Shaping a nanobody against a DUF3471 domain

The target was a DUF3471 domain-containing protein from the bacterium Hymenobacter, and the sequence used may be just one domain of it. The binding site spanned several strands and neighboring loops, mixing aromatic and aliphatic side chains with charged ones.

Target sequence: MAAAQQAAPKRPDYSPYLGRYRDAWFGDVTVYQQGTQLWWKAARSPRLVGQLLPYRGNTYVVRWKDRSFNTVDAFTAFALDAQGRAASLKMDTIVPYPTGTSYDFQDLDLQRVE

The starting binder, a 120-residue nanobody: EVQLVESGGGLVQAGGSLRLSCAASGFTYPNPLFTWYRQAPGKEREWVAAIIFFELLYYADSVKGRFTISRDNSKNTVYLQMNSLKPEDTAVYYCNVAEVDDNDNIRRYWGQGTQVTVSS

Structure prediction before any mutation:
Amino acid sequence: MAAAQQAAPKRPDYSPYLGRYRDAWFGDVTVYQQGTQLWWKAARSPRLVGQLLPYRGNTYVVRWKDRSFNTVDAFTAFALDAQGRAASLKMDTIVPYPTGTSYDFQDLDLQRVE
Amino acid sequence: EVQLVESGGGLVQAGGSLRLSCAASGFTYPNPLFTWYRQAPGKEREWVAAIIFFELLYYADSVKGRFTISRDNSKNTVYLQMNSLKPEDTAVYYCNVAEVDDNDNIRRYWGQGTQVTVSS
């Protein structure tokens, strides 16, 4: 990103997405930043942690850190409120017919709590 | 209009190799996700391999170490190199592409499929 080199060191502005989101059955998901990377972490499933890779617009792909874990990577689409801050996120596996997966991400209703 | 044409299927002896191709055109949005699927008679369609960002590669456990997905962006073509083929790999293989539009909606498109038959 050429324009980003004119000022401070390049850091993607992930601030709209950062925070904690809650689903009644799945529990809390924290979206947080480490350096230049955006991350996704489930409170109730500690092996479910992954890097959110920019895909397009407010849609990311979460790439699970534990590659031995039998769960397919997923699209993660943030829905912004009128102030441009993410109010919720929706997920769906990157493949439409997942087999053997432990989680049904498309059923999550993750709403910002922080 | 997105169009996907698979080729390279055929009849092969167990232990042999085949290379499938998926020629893709008509994308509106950048960075489409490509996935190979297969469907054997009487079975549900299952994903086999996927590629995103030209370098993130995904494989189903049943094909790891035997199949390799790759992409030639200059030709907009995705390949599936299938080695050490087994009779249980017999299926119609489908190319699927997903793209994300300006409204963050996922759009998915399927090819017509190519038959792979592995004899013992």
């Amino acid at each position: 990103m050429a324009a980003a080199q004119q000022a401070a060191p390049k850091r993607p502005d992930y601030s709209p997405y950062l925070g904690r989101y809650r689903d009644a059955w799945f529990g809390d998901v924290t979206v947080y930043q480490q350096g230049t990377q955006l991350w996704w972490k489930a409170a109730r499933s500690p092996r479910l942690v992954g890097q959110l890779l920019p895909y397009r617009g407010n849609t990311y792909v979460v790439r699970w850190k534990d590659r031995s874990f039998n769960t397919v990577d997923a699209f993660t689409a943030f829905a912004l409120d009128a102030q441009g801050r993410a109010a919720s996120l929706k997920m769906d596996t990157i493949v439409p017919y997942p087999t053997g997966t432990s989680y049904d991400f498309q059923d999550l209703d993750l709403q910002r709590v922080e | 209009e997105v169009q996907l044409v698979e080729s390279g299927g055929g009849l092969v002896q167990a232990g042999g190799s085949l290379r499938l191709s998926c020629a893709a055109s008509g994308f509106t949005y950048p960075n489409p996700l490509f996935t190979w699927y297969r469907q054997a008679p009487g079975k549900e369609r299952e994903w086999v391999a996927a590629i995103i960002f030209f370098e993130l590669l995904y494989y189903a456990d049943s094909v790891k170490g035997r199949f390799t997905i790759s992409r030639d962006n200059s030709k907009n073509t995705v390949y599936l190199q299938m080695n050490s083929l087994k009779p249980e790999d017999t299926a119609v293989y489908y190319c699927n592409v997903a793209e994300v539009d300006d409204n963050d909606n996922i759009r998915r498109y399927w090819g017509q499929g190519t038959q792979v038959t592995v004899s013992s």

All structures and outcomes here are computed predictions, with no experiment behind them. Numbering is sequential along each chain, with no antibody scheme applied. Each variant was made from, and compared with, the best design so far, called the incumbent.

The first swap was L33F, in the binder's CDR1 loop. Leu33 lay against the target's Phe75 and Ile94, while its backbone hydrogen bonded to Tyr55. Upon L33F, the complex was predicted to form less readily. No reliable pose emerged, perhaps because a rigid ring fits poorly where the smaller leucine sat.

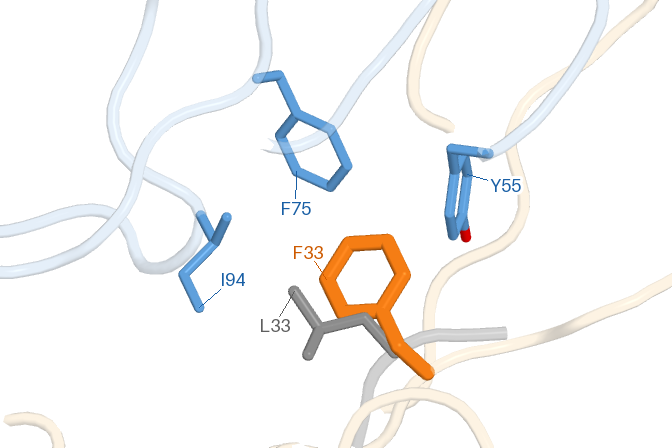
L33F, with the old side chain in gray, the new one in orange and the target's Tyr55, Phe75 and Ile94 in blue. In every panel, a dashed line is a polar contact in that particular model; some don't hold up in repeat predictions, and the text doesn't count them.

Next came P32L+Y58R. Pro32 in CDR1 only grazed the target's Tyr55, whereas Tyr58 in CDR2 hydrogen bonded to the target's Arg63 and Asp73 and rested on Asp73 and Ile94. In terms of predicted binding, the pair was a large step backward, with no dependable placement on the target. An arginine could be repelled by Arg63, and losing proline could loosen CDR1, but the effects could not be separated.

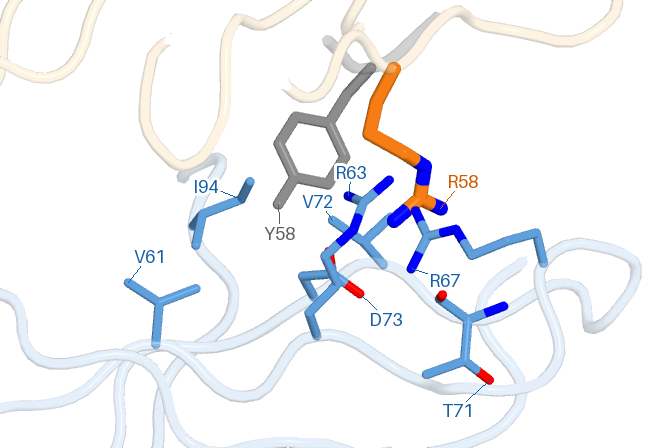
Y58R laid onto the earlier design's pose, with target residues including Arg63, Asp73 and Ile94.

L56T+V100L changed CDR2 and CDR3 together. Leu56 had leaned on the target's Arg63, and Val100 on its Tyr55 and Thr59. This variant was predicted to bind far worse, and its position was uncertain. Threonine offers less greasy surface and leucine needs more room than valine, so either might have been responsible.

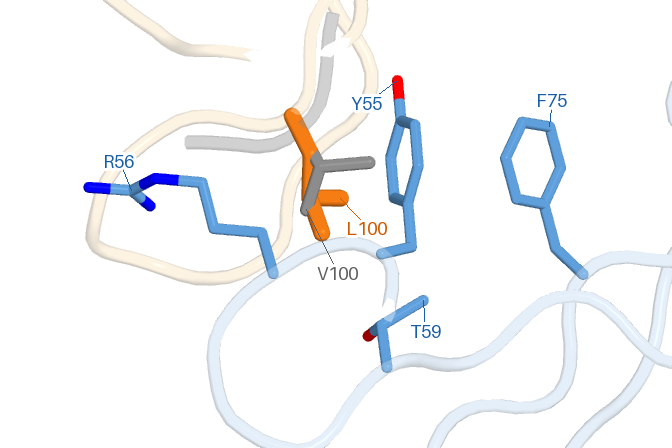
V100L with the target's Tyr55, Arg56, Thr59 and Phe75.

In I52R+D104E, the CDR2 residue Ile52 had touched the target's Tyr55, and Asp104 in CDR3 had hydrogen bonded to the side chain and backbone of its Thr59. When it came to this pair, modelled binding got much worse, leaving no trustworthy pose. The first swap put a long, charged side chain at a hydrophobic contact, while the second only lengthened an acid.

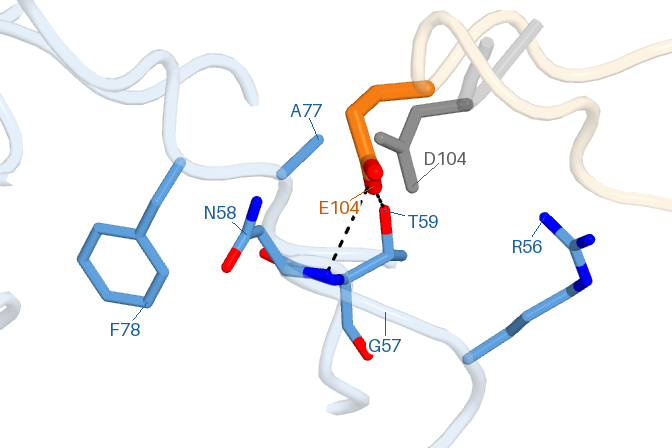
D104E from the paired variant, with target residues including Asn58 and Thr59.

D104E was then tried alone, at that same contact with the target's Thr59. Upon this swap, the complex was expected to form about as readily as the incumbent's. Glu104 kept the bonds to Thr59 and reached the target's Asn58, while the binder's Val100 picked up Phe75. Either acid seemed to serve, which pointed to I52R as the likely trouble in the previous pair.

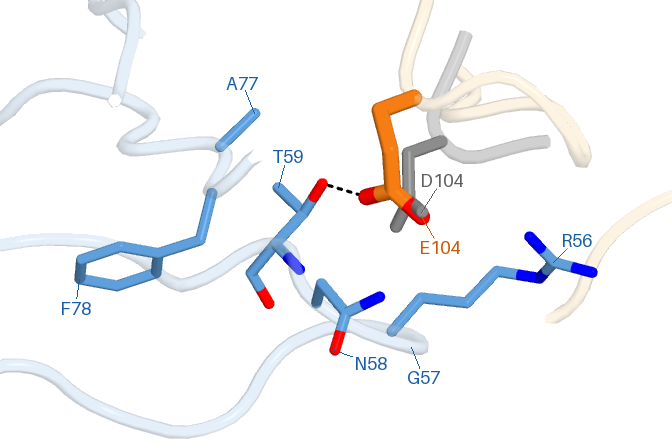
D104E alone, with target residues including Arg56, Asn58 and Thr59.

Y58F removed just the hydroxyl from the binder tyrosine that bonded to the target's Arg63 and Asp73. For predicted binding, it was a major step back from the incumbent, and the nanobody could not be placed with confidence. Phenylalanine retains the ring but cannot make those hydrogen bonds, so the hydroxyl appeared essential. Its loss could also account for the earlier result with Y58R.

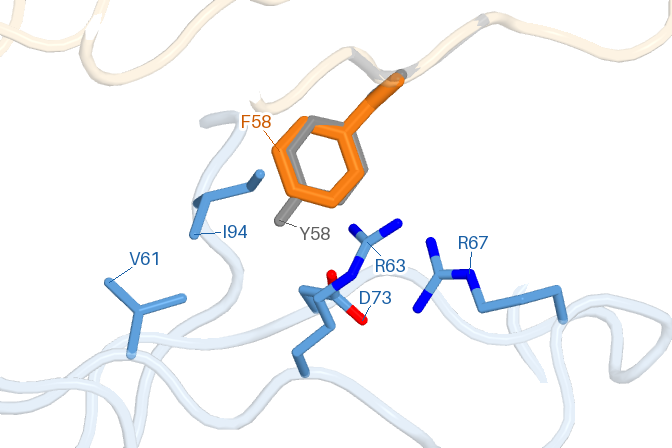
Y58F laid onto the earlier design's pose, with target residues including Arg63, Asp73 and Ile94.

L56V+I106L exchanged aliphatic residues at Leu56, beside the target's Arg63, and at Ile106, in CDR3 against its Phe75. The variant was predicted to bind about as well as the incumbent. Both new side chains kept their partners, suggesting some tolerance of shape, although opposing effects could have canceled.

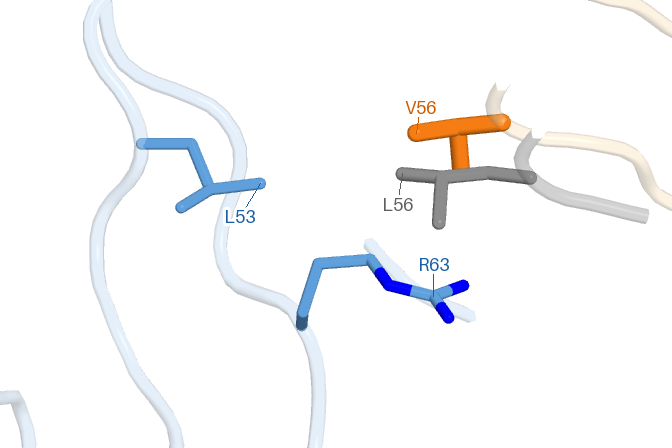
L56V with the target's Leu53 and Arg63.

I106M+R108M altered the same Phe75 contact along with CDR3's Arg108, which hydrogen bonded to the backbone of the target's Ile94. With these methionines, computed binding stayed where it was. Met106 still lay on Phe75, but Met108 found no lasting partner. Elsewhere, the binder's Tyr58 gained the target's Val95 and Val100 lost Thr59. The arginine's hydrogen bond looked dispensable.

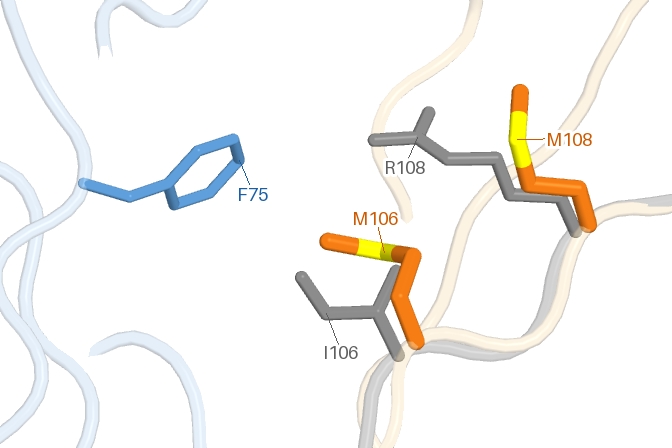
I106M+R108M and the target's Phe75, with the old binder laid onto the new pose.

L33N returned to the binder leucine lying against the target's Phe75 and Ile94. Upon this swap, the complex was predicted to form far less readily, with no convincing pose. Asparagine is close to leucine in size but polar, so this patch probably needed hydrophobic character as well as a fit.

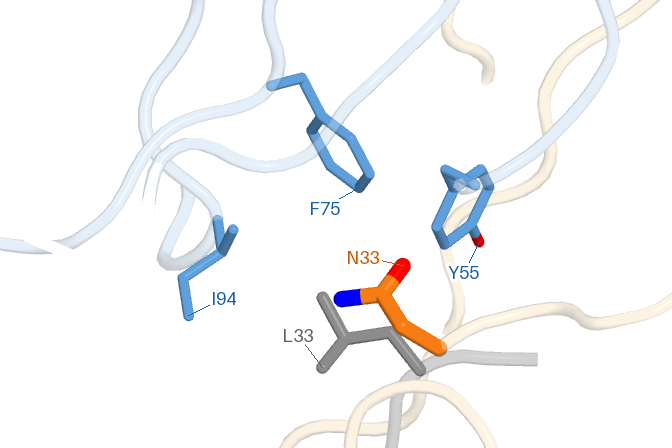
L33N with the target's Tyr55, Phe75 and Ile94.

I106L was next tried by itself, again replacing the isoleucine on the target's Phe75. In terms of predicted binding, it was an improvement, and it became the incumbent. Leu106 touched the same ring, but contacts shifted elsewhere. The binder's Thr28 bonded to the target's Arg56, and Tyr29 settled against Tyr55 and bonded to its backbone, while Asn31 lost its bond to Tyr55 and Asp104 its bond to the Thr59 side chain. Moving the side chain's branch point may have let the nanobody seat differently. In hindsight, L56V may have masked this gain.

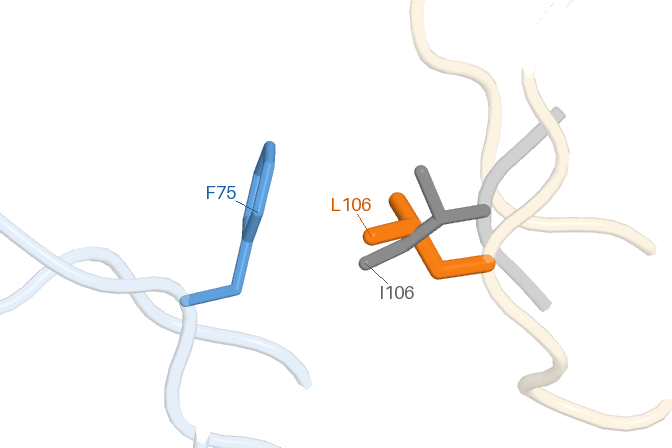
I106L with the target's Phe75.

F54G+R108Y removed a CDR2 ring that had no stable target contact and replaced the arginine bonded to the backbone of the target's Ile94. This variant was predicted to bind better, and both swaps were carried forward. Gly54 made no lasting contact and Tyr108 merely brushed the target's Phe75, though the binder's Leu33 now also pressed on Tyr55. These contacts did little to explain the gain, and neither swap could be credited alone.

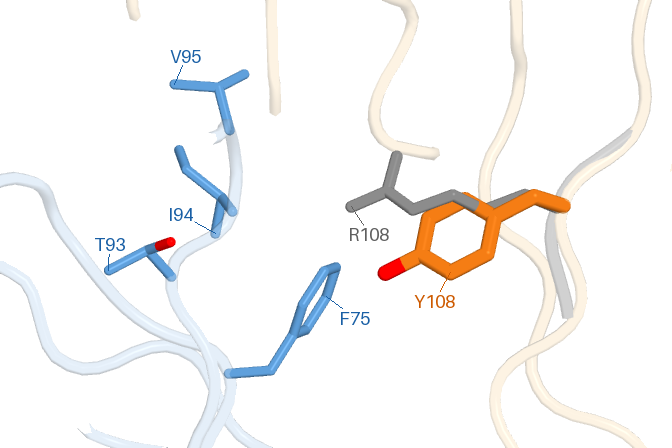
R108Y with the target's Phe75, Thr93, Ile94 and Val95.

T28V replaced a CDR1 threonine that, in this incumbent, only skimmed the target's Arg56. Here, modelled binding stayed about level. Valine has nearly the same shape and touched Arg56 just as lightly, so the hydroxyl seemed to contribute little.

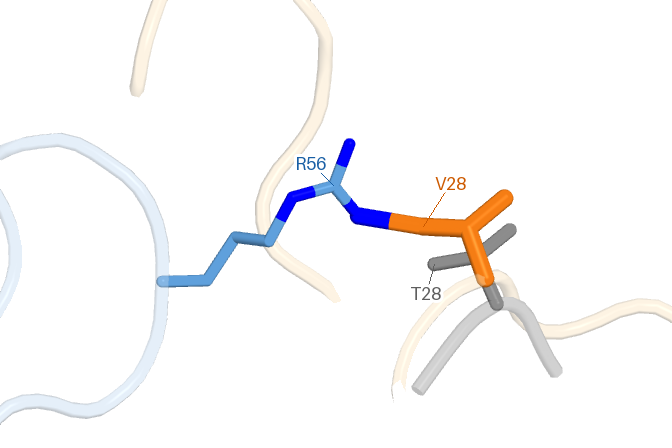
T28V with the target's Arg56.

P32R revisited the binder proline at the fringe of the target's Tyr55. Upon this swap, the complex was expected to form about as readily. Arg32 lay against Tyr55 but brought its positive charge near the target's Arg56. The binder's Val100 gained a backbone hydrogen bond to Arg56 and Asp102 regained a salt bridge to it that the starting design had made, while Tyr29 lost its packing on Tyr55. Gains and costs plausibly balanced.

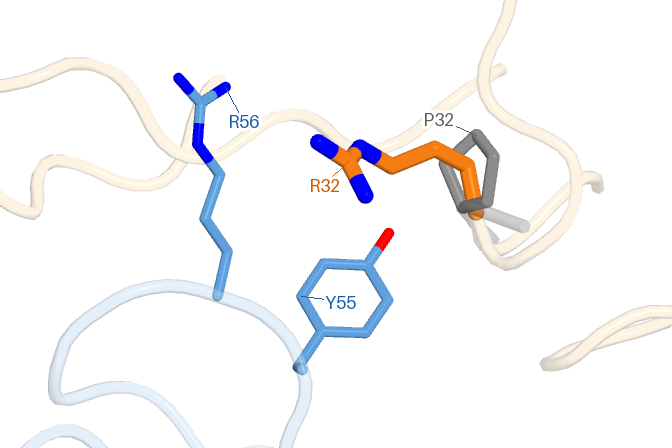
P32R with the target's Tyr55 and Arg56.

V100Y enlarged the CDR3 valine that now sat against the target's Tyr55, Arg56 and Thr59. For predicted binding, it was a step backward. Tyr100 kept those partners and added a hydrogen bond to Thr59, and the binder's Tyr29 and Phe53 reached the target's Gln5, but Leu33 came away from Tyr55. The larger residue may have disturbed the central fit, a reading consistent with the earlier pair containing V100L.

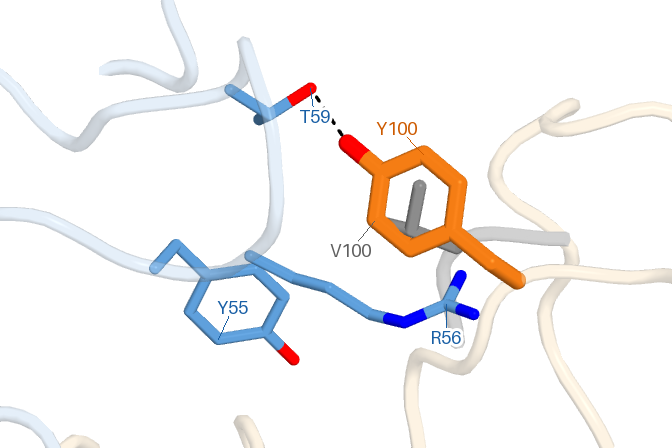
V100Y with the target's Tyr55, Arg56 and Thr59.

F53L+E55V changed CDR2, where Phe53 covered the target's Leu53, Pro54, Tyr55 and Val61, and Glu55 hardly reached its Ala3. The variant was predicted to bind worse. The new leucine held only the target's Leu53 and Tyr55, and Val55 had no regular partner. The binder's Ile52 gained Phe75, while Leu33 lost Tyr55. Either the smaller hydrophobic footprint or the missing acid might have mattered.

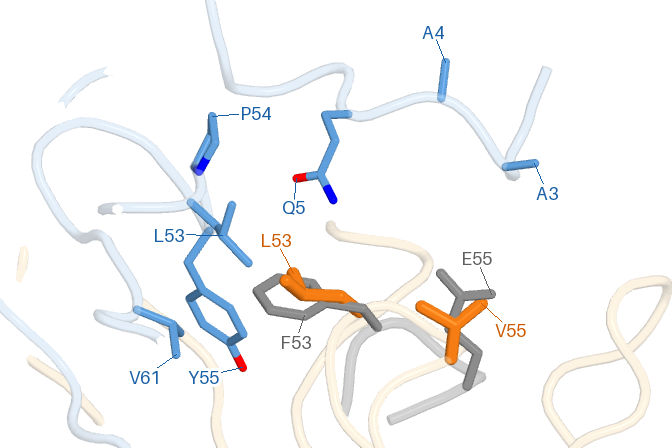
F53L+E55V with target residues including Ala3, Leu53, Pro54, Tyr55 and Val61.

L33R put a charge in place of the binder leucine nestled among the target's Tyr55, Phe75 and Ile94. When it came to this swap, computed binding got worse. Arg33 kept the backbone bond to Tyr55, lay along Phe75 and Ile94 and added a bond to the Ile94 backbone, but it no longer packed against Tyr55. With phenylalanine and asparagine also falling short, the spot seemed to prefer a compact, nonpolar side chain.

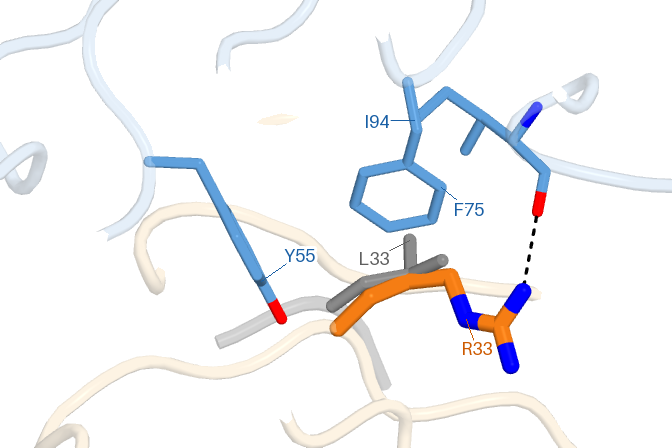
L33R with the target's Tyr55, Phe75 and Ile94.

F53L alone shrank the binder ring spread over the target's Leu53, Pro54, Tyr55 and Val61. Upon this swap, the complex was predicted to form about as readily. The leucine again gave up Pro54 and Val61, and the binder's Ile52 again gained Phe75, possibly in compensation. The earlier setback therefore probably came from E55V, alone or in combination, although Glu55's faint contact did not explain why.

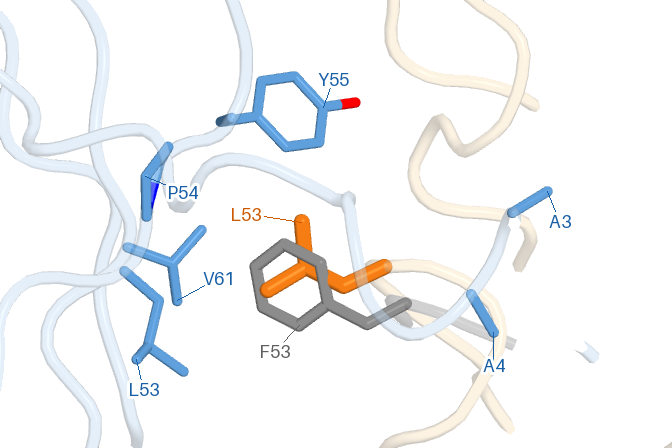
F53L alone, with target residues including Leu53, Pro54, Tyr55 and Val61.

L106R replaced the binder leucine resting on the target's Phe75. In terms of predicted binding, it improved on the incumbent and was kept. Arg106 stayed on Phe75 and added a salt bridge to the target's Asp92. The binder's Val100 backbone and Asp102 also engaged Arg56, and Asp104 bonded to the backbone of Asn58. Arginine probably suited this spot because its hydrocarbon stem could cover the ring while its charged tip reached the acid. The same Arg56 contacts had appeared with P32R for no net gain, making the Asp92 bridge the more persuasive explanation.

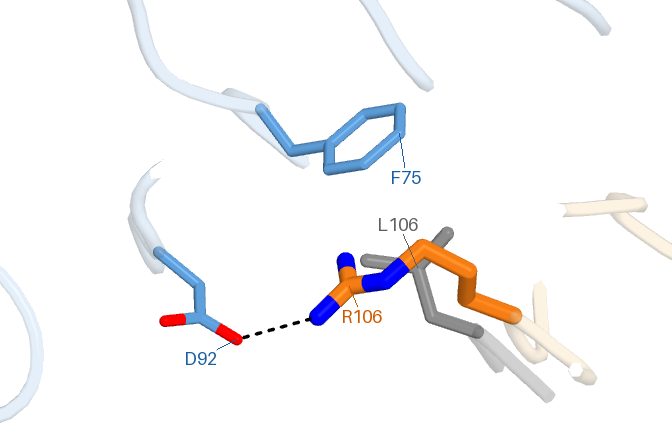
L106R with the target's Phe75 and Asp92.

That variant was the best overall. It differed from the start by F54G+I106R+R108Y, had a confidently modelled interface and was predicted to bind far better than the starting nanobody.

Final sequence: EVQLVESGGGLVQAGGSLRLSCAASGFTYPNPLFTWYRQAPGKEREWVAAIIFGELLYYADSVKGRFTISRDNSKNTVYLQMNSLKPEDTAVYYCNVAEVDDNDNRRYYWGQGTQVTVSS

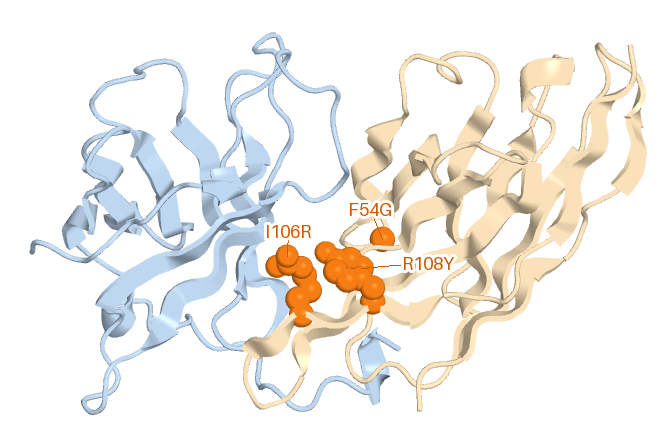
The whole final complex, with the target in pale blue, the binder in pale orange and side chains that differ from the start as orange spheres.

For this target, the predictions favored a close hydrophobic fit around its Tyr55, Phe75 and Ile94. On the binder, that meant leucine at 33, a small aliphatic residue at 100 and probably a nonpolar one at 52, with phenylalanine or leucine at 53. Position 58 called for tyrosine, whose hydroxyl could bond to the target's Arg63 and Asp73. Position 106 did best with arginine, spanning the target's Phe75 and Asp92. Around these, the binder's Glu99 and Asp102 paired with the target's Arg56, either acid served at 104, and framework Trp47 lay against the target's Val95 and Pro96, though the acids at 99 and 102 and the tryptophan were never varied.

The predictions argued against an aromatic, polar or charged side chain at binder position 33, extra bulk at 100 and losing the hydroxyl at 58, and more tentatively against arginine at 52 or valine at 55. Positions 28, 32 and 108 appeared more forgiving. New hydrogen bonds did not make up for disturbed packing on the target's Tyr55, so the favored approach was to preserve that fit and add charge where a side chain could reach a partner while keeping its hydrophobic contact.